Designing a minibinder against a heavy-metal-associated domain

A cysteine sits in a loop just before a helix of this target, with a second cysteine three residues along, the pairing such domains typically use to hold a metal. The target is the heavy-metal-associated domain-containing protein from a Calditrichota bacterium, and the binder is a helical minibinder of 94 residues.

Target sequence: METVITVKGMKCGGCANTVEESIKKISGVQSVSVNLESGHVTVQSNESIPQTAFEMAVSSAGFTFVKS

Starting design: SPRRRATFRAMIAFLEELADILGEDGESDRNLARVLRRALDAGPERASPDDIRIWRRRLEALREFAREEGPPEAVAIVDEPEFDALLDAIEALQ

Modelled complex:
């Protein structure tokens, strides 16, 4: 199952790495890919992930989850 | 733990100072300072080892950004021995 979210505030590769790590903590997440220029984060999961889990993970690292 | 609380306060202080210098580029760092303040107020012992690891890596990323893209004032701050000492102190919390 693939989900694409948008994250604001990632200014460098290190920021992308921290977002990836935060999202990987969510149960059911298999892989995470970050596009730094667009702010798009592609998440592969083996179960449905609630939007609030993405928001909490992103916020805990100081970034902003964007609803689209 | 007084040491854990002091480490959280030091993270917040560096994040706020650098966010002030970086302006628009420091918005995420100011947001992280707010996250850490909430964690400190709620009881810093509640923060998981994974959260501590993520926050340490966020500070390392901020240093790299300051060195590569930041103004001289930001470089001076991340090059302070106190910044290295902070990273060591965070590591010791894990």
């Amino acid at each position: 199952m693939e989900t694409v979210i948008t994250v604001k505030g990632m200014k460098c590769g290190g920021c992308a790495n921290t977002v990836e790590e935060s999202i990987k903590k969510i149960s059911g997440v298999q892989s995470v890919s970050v596009n730094l220029e667009s702010g798009h984060v592609t998440v592969q999961s083996n179960e449905s992930i609630p939007q609030t889990a993405f928001e909490m993970a992103v916020s805990s690292a100081g970034f902003t989850f964007v609803k689209s | 733990s007084p040491r854990r609380r002091a480490t959280f306060r030091a993270m917040i202080a560096f994040l706020e100072e650098l966010a002030d210098i970086l302006g628009e580029d420091g918005e995420s760092d100011r947001n992280l300072a707010r996250v850490l303040r909430r964690a400190l107020d709620a009881g810093p012992e509640r923060a998981s080892p994974d959260d501590i690891r993520i926050w340490r890596r966020r500070l390392e990323a901020l240093r790299e950004f300051a060195r590569e893209e930041g103004p001289p004032e930001a470089v001076a701050i991340v090059d302070e021995p106190e910044f290295d000492a902070l990273l060591d102190a965070i590591e010791a919390l894990q």

Every structure and outcome here is a computational prediction, judged at the interface rather than measured.

The binder's helix 2 lies along the target's G9, K11 and the stretch from S60 to F63. Its helix 3 runs from the target's C12 past T18 and E21 to K25. The starting design is our first running best.

What happens with D25→V and R53→L together? The binder's D25 only grazes the target's K11, while R53 forms a salt bridge with the target's E21. The design ranks worse, and no reliable binding pose emerges. Losing the salt bridge may matter, but the two mutations cannot be separated.

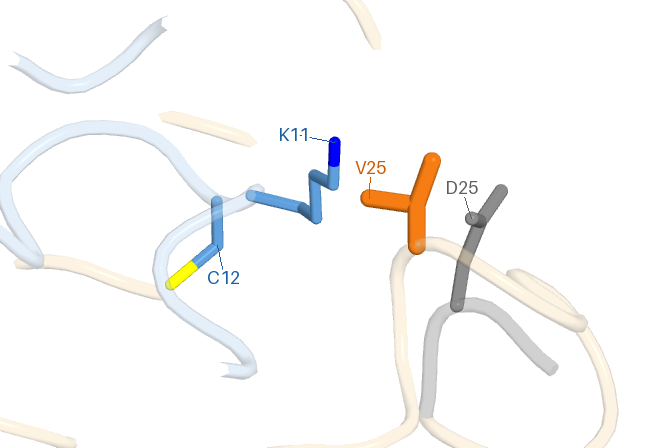
D25→V near the target's K11 and C12, with the old side chain in gray, the new one in orange and target residues in blue. Throughout, dashed lines are the polar contacts of just the one model drawn; the text counts only contacts that most of the models share.

How does S28→L fare? This serine in helix 2 hydrogen-bonds to the target's K11 and G9 backbone, and rests against G9 and F63. Predicted affinity falls sharply, and the binder has no dependable placement. Leucine lacks the hydroxyl and is probably too large for such a close approach to the target's backbone.

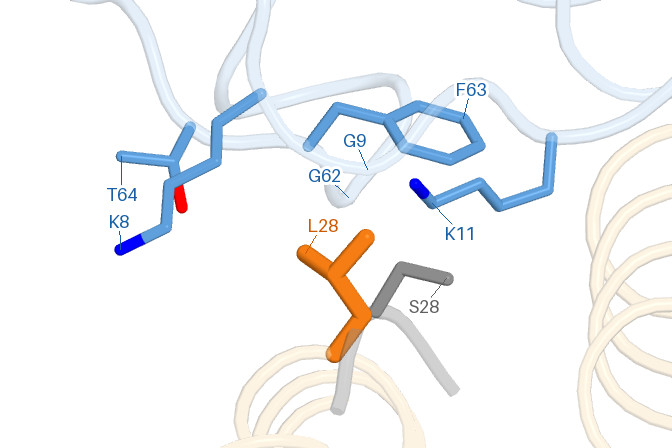
S28→L among the target's G9, K11, G62 and F63.

What about L32→K, one turn along? The leucine lies against the target's A61 and G62. This design comes out far behind in the prediction, without a convincing pose. A plausible reason is that these small, uncharged residues offer nothing to compensate a buried lysine charge.

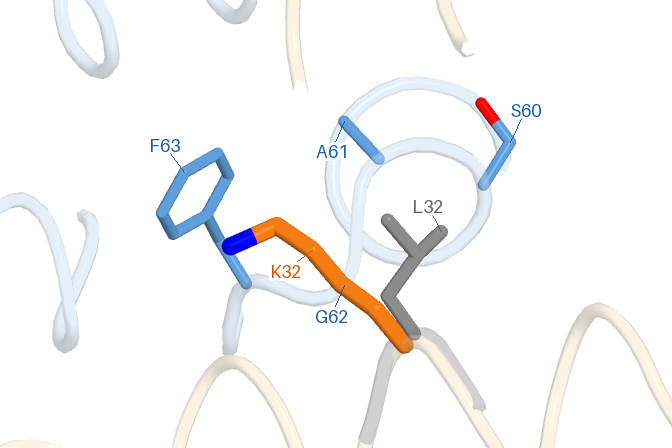
L32→K, laid onto the earlier design's pose, beside the target's S60, A61, G62 and F63.

What does R53→Y do on its own? The arginine it replaces is salt-bridged to the target's E21. The design ranks better and becomes the running best. Tyrosine both hydrogen-bonds to E21 and packs against it, so it may gain by combining a polar partner with a broad, less flexible surface. Nearby, the binder's D50 takes over from D51 in the salt bridge to the target's K25.

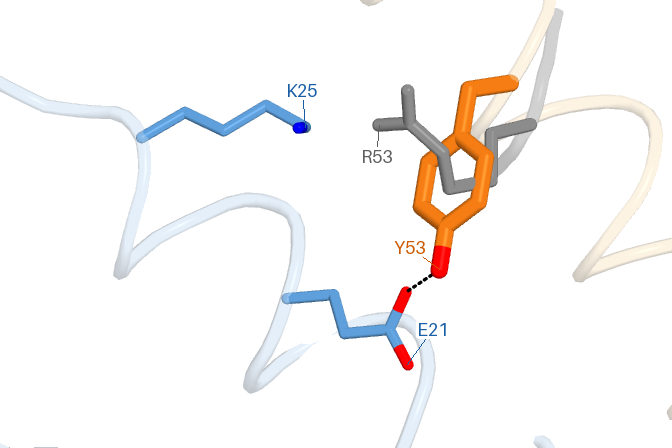
R53→Y beside the target's E21 and K25.

Now suppose we combine S28→A with L62→M? The serine holds its hydrogen bonds to the target's G9 and K11, and the binder's L62 just brushes K11. The design ranks far worse, with no trustworthy pose. Alanine is small enough to fit but has no hydroxyl, which suggests that size is not the whole story at 28, although the methionine may share the blame.

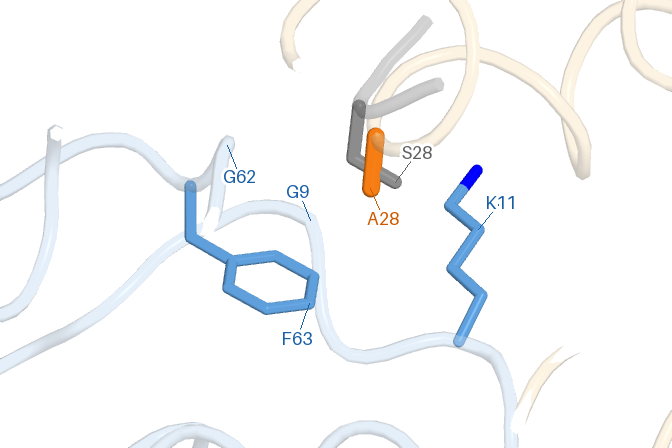
S28→A with the target's G9, K11, G62 and F63.

Where do R57→H and E64→I take us? The binder's R57 forms a salt bridge to the target's E21, and E64 lightly touches the target's G14. Predicted affinity falls. Histidine hydrogen-bonds to and packs against the target's N17 and T18 instead of E21, while isoleucine makes no lasting contact. Either change could be responsible; new hydrogen bonds do not guarantee a gain.

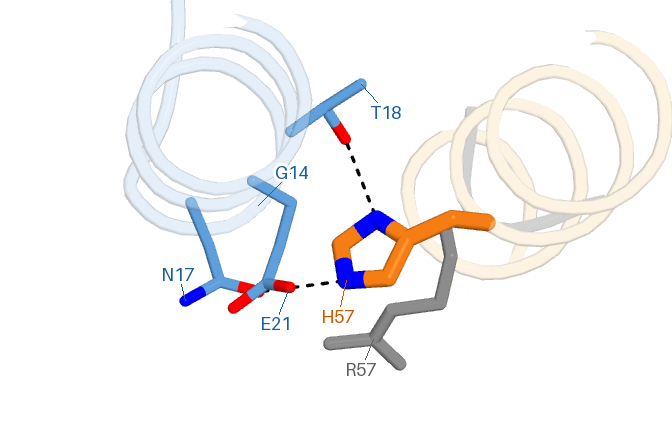
R57→H near the target's G14, N17, T18 and E21.

What is the effect of L32→Y with D50→V? In the running best, L32 rests on the target's A61, and D50 packs against and pairs with the target's K25. The pair comes out far behind in the prediction. Tyrosine spreads over the target's S60, A61 and G62, but the binder's S28 loses both hydrogen bonds. Valine still touches K25, whose salt bridge returns to D51. The ring may be prying helix 2 away from its loop, though neither mutation is tested alone.

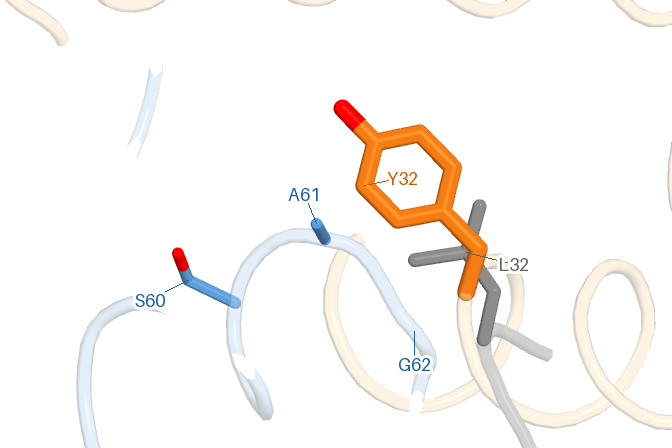
L32→Y against the target's S60, A61 and G62.

Take I54→L with A61→G, both in helix 3: what do you expect? The isoleucine contacts the target's E21, K25 and A61, and the binder's own A61 lies on the target's G14. Predicted affinity drops steeply, and no pose is reliable. Leucine branches differently, while glycine removes a methyl group and tends to loosen helices, so either could spoil the fit.

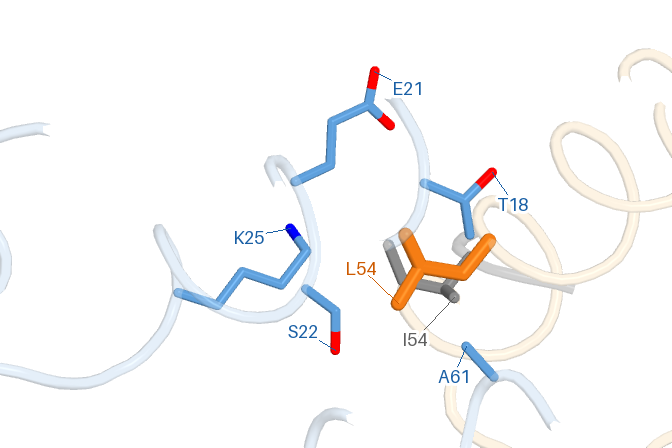
I54→L among the target's T18, E21, S22, K25 and A61.

And L59→M? This binder leucine has no consistent contact with the target. The design ranks about level, so the running best stays. Methionine makes no lasting contact either, as fits a conservative swap outside the interface.

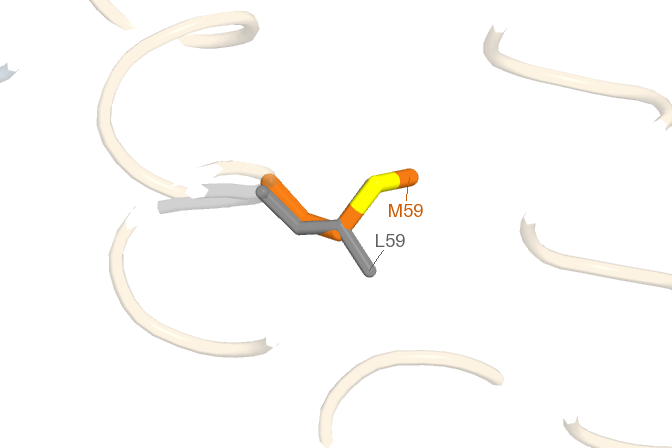
L59→M, with no target residue close enough to be drawn.

What follows from A10→L with R57→L? The binder's A10, in helix 1, is off the interface, and R57 is salt-bridged to the target's E21. Predicted affinity rises, and both mutations enter the running best. L57 packs on the target's T18 and E21, while L10 stays out of contact. The binder's Y53 also reaches the target's K25, and its A61 reaches C15. Covering the nonpolar parts of T18 and E21 may be worth more than the salt bridge, but L10 could contribute through the fold.

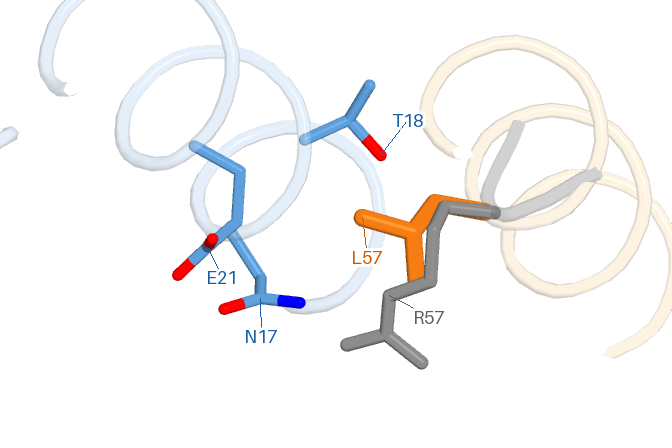
R57→L beside the target's N17, T18 and E21.

How does helix 2 respond to S28→T and L32→P? The serine bonds to the target's G9 and K11, and the leucine covers the target's A61. The design ranks far worse and has no credible pose. Threonine keeps a hydroxyl but adds a methyl in a tight spot, and proline disrupts helices. The proline could be enough by itself, so we learn little about threonine.

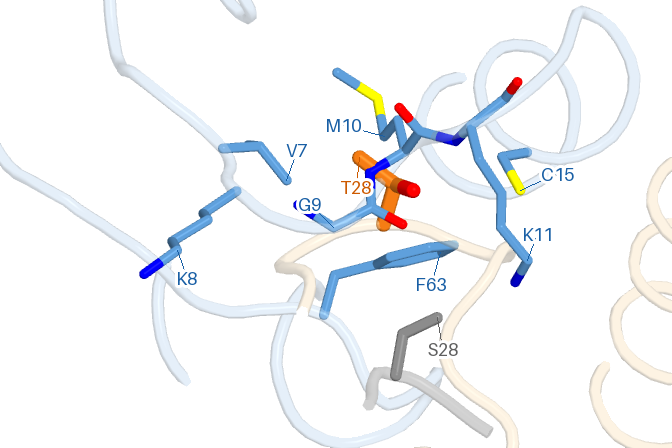
S28→T, laid onto the earlier design's pose, near the target's G9, M10, K11 and F63.

What if Y53→R accompanies F65→W? The tyrosine now lies against the target's E21 and K25, and the phenylalanine against K11 and C12. This design comes out behind in the prediction. Arginine restores its salt bridge to E21, tryptophan touches the same residues as phenylalanine, and the binder's A61 loses the target's C15. The result agrees with the earlier preference for tyrosine at 53, though the larger ring at 65 may also carry a cost.

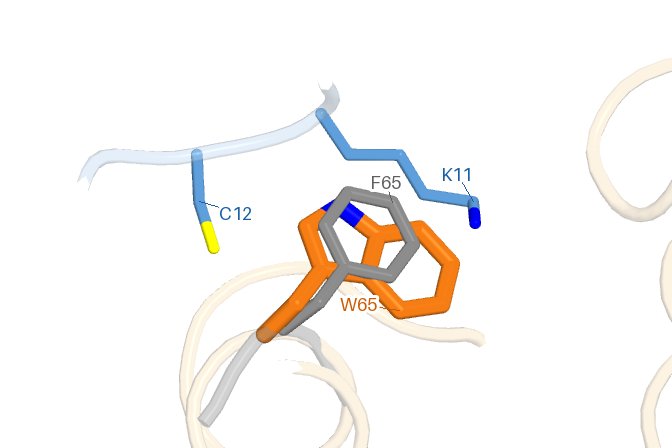
F65→W next to the target's K11 and C12.

Consider I54→T with R58→F: which way does it go? I54 packs on the target's E21, S22 and K25. R58 lies across the target's T18, A61 and F63 and hydrogen-bonds to the A61 backbone, while sitting near the like-charged K11. Predicted affinity falls a long way. Threonine only skims the surface, and phenylalanine keeps T18 and F63 but loses A61. Thinner packing and the missing hydrogen bond are both plausible causes.

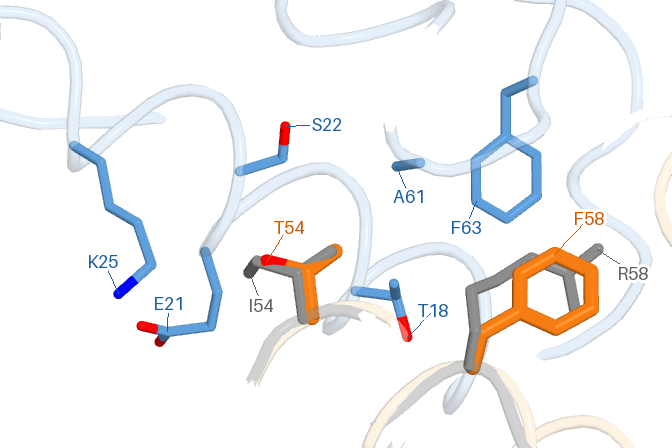
R58→F and I54→T with the target's T18, E21, S22, K25, A61 and F63.

What comes of L18→A and D50→H? The binder's L18, in helix 1, has no stable target contact, and D50 packs on the target's K25 and forms a salt bridge with it. The design ranks better, and both mutations are carried forward. Histidine keeps the packing without the salt bridge, and A18 stays off the interface. The binder's Y53 and I54 leave K25, while I54 gains the target's A61 and E64 gains C12. Helix 3 may be settling differently, but neither mutation can claim the credit alone.

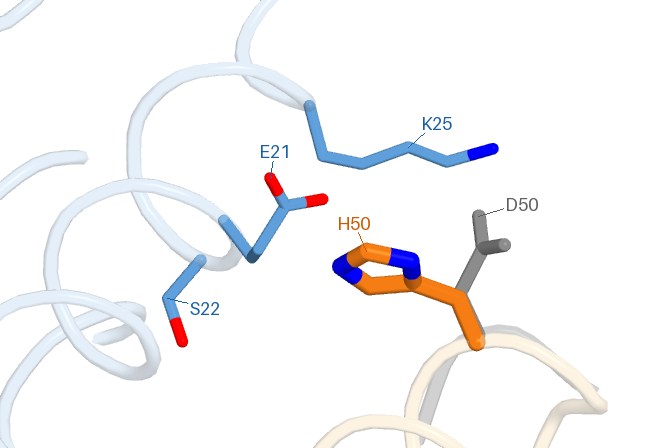
D50→H near the target's E21, S22 and K25.

How do R58→P and E64→V compare with that? R58 has its backbone hydrogen bond and its packing on the target's T18, A61 and F63. The binder's E64 now touches the target's C12 and hydrogen-bonds to the G14 backbone. The design comes out far behind in the prediction. Proline keeps only T18, valine has no steady contact, and the binder's S28, L32 and V35 all lose packing. A proline distorting helix 3 could explain such widespread losses, on top of the missing hydrogen bonds.

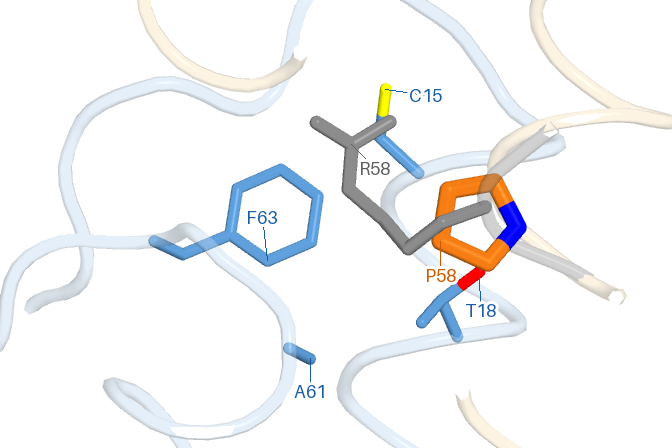
R58→P with the target's C15, T18, A61 and F63.

What would you predict for N31→Q with E64→K? The binder's N31 rests on the target's G62, and E64 engages C12 and G14. The design ranks far worse. Glutamine still touches G62, but lysine makes no persistent contact, and the binder's L32 and R58 both lose their packing on the target's A61. Lysine cannot accept a hydrogen bond from the backbone as glutamate can, a likely cost, though the longer glutamine may also shift the pose.

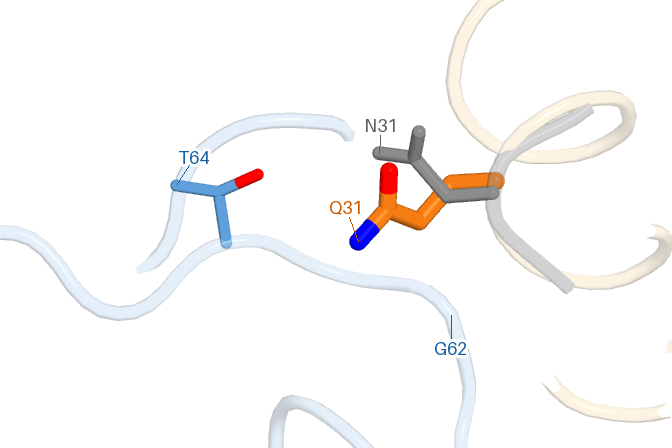
N31→Q beside the target's G62 and T64.

What does R58→L do alone? The arginine packs on the target's T18, A61 and F63 and bonds to the A61 backbone, close to the positive K11. Predicted affinity falls heavily. Leucine touches the same three residues and removes the like-charge pairing, but it cannot form the hydrogen bond, and the binder's L32 and I54 slip off the target's A61. That bond, also absent with phenylalanine and proline, appears to matter more than any repulsion.

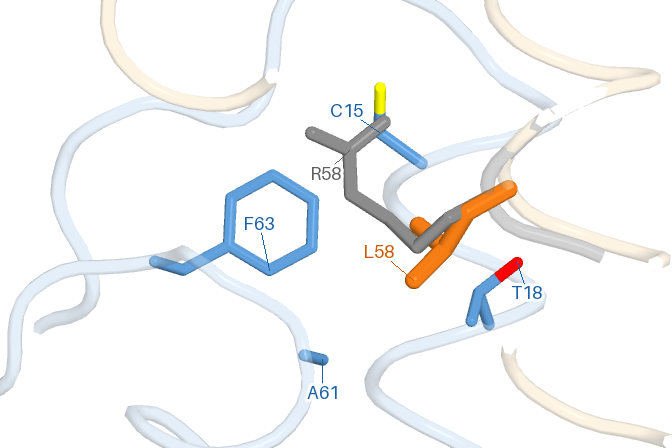
R58→L among the target's C15, T18, A61 and F63.

The overall best design carries A10→L, L18→A, D50→H, R53→Y and R57→L. It ranks far better than the start, and its interface is predicted with confidence.

Final design: SPRRRATFRLMIAFLEEAADILGEDGESDRNLARVLRRALDAGPERASPHDIYIWRLRLEALREFAREEGPPEAVAIVDEPEFDALLDAIEALQ

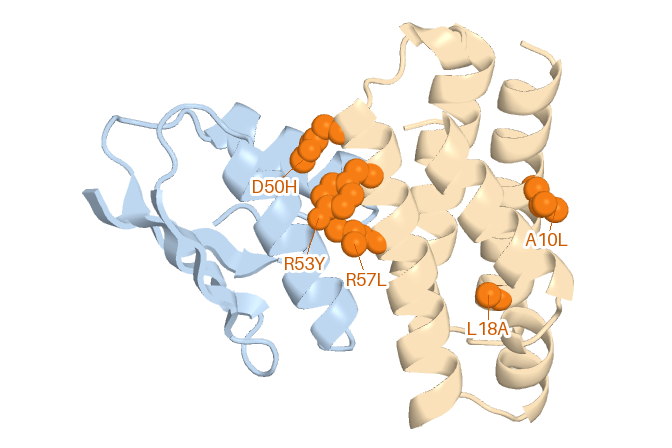
The final complex, with the target in pale blue, the binder in pale orange and the side chains that differ from the start as orange spheres.

So what does this target want from a binder? The predictions favor two polar anchors to its backbone: a small hydroxyl-bearing serine at binder position 28 for G9, and an arginine at 58 for the target's A61. Beside them they favor leucine at 32 and, less certainly, isoleucine at 54, both against that same A61. Along the target's T18, E21 and K25, they lean toward packing over salt bridges, with tyrosine at 53 the clearest case and leucine at 57 and histidine at 50 supported only in pairs of mutations.

Near the target's cysteines, the best design keeps A61, E64 and F65, though none is tested alone. Its D29 salt bridge to the target's K11 and W55 hydrogen bond to the S60 backbone persist but are never varied. The predictions argue against bulk or a lost hydroxyl at 28, a lysine or probably a large ring at 32, prolines in the contacting helices, and trading the arginine at 58 for a nonpolar side chain.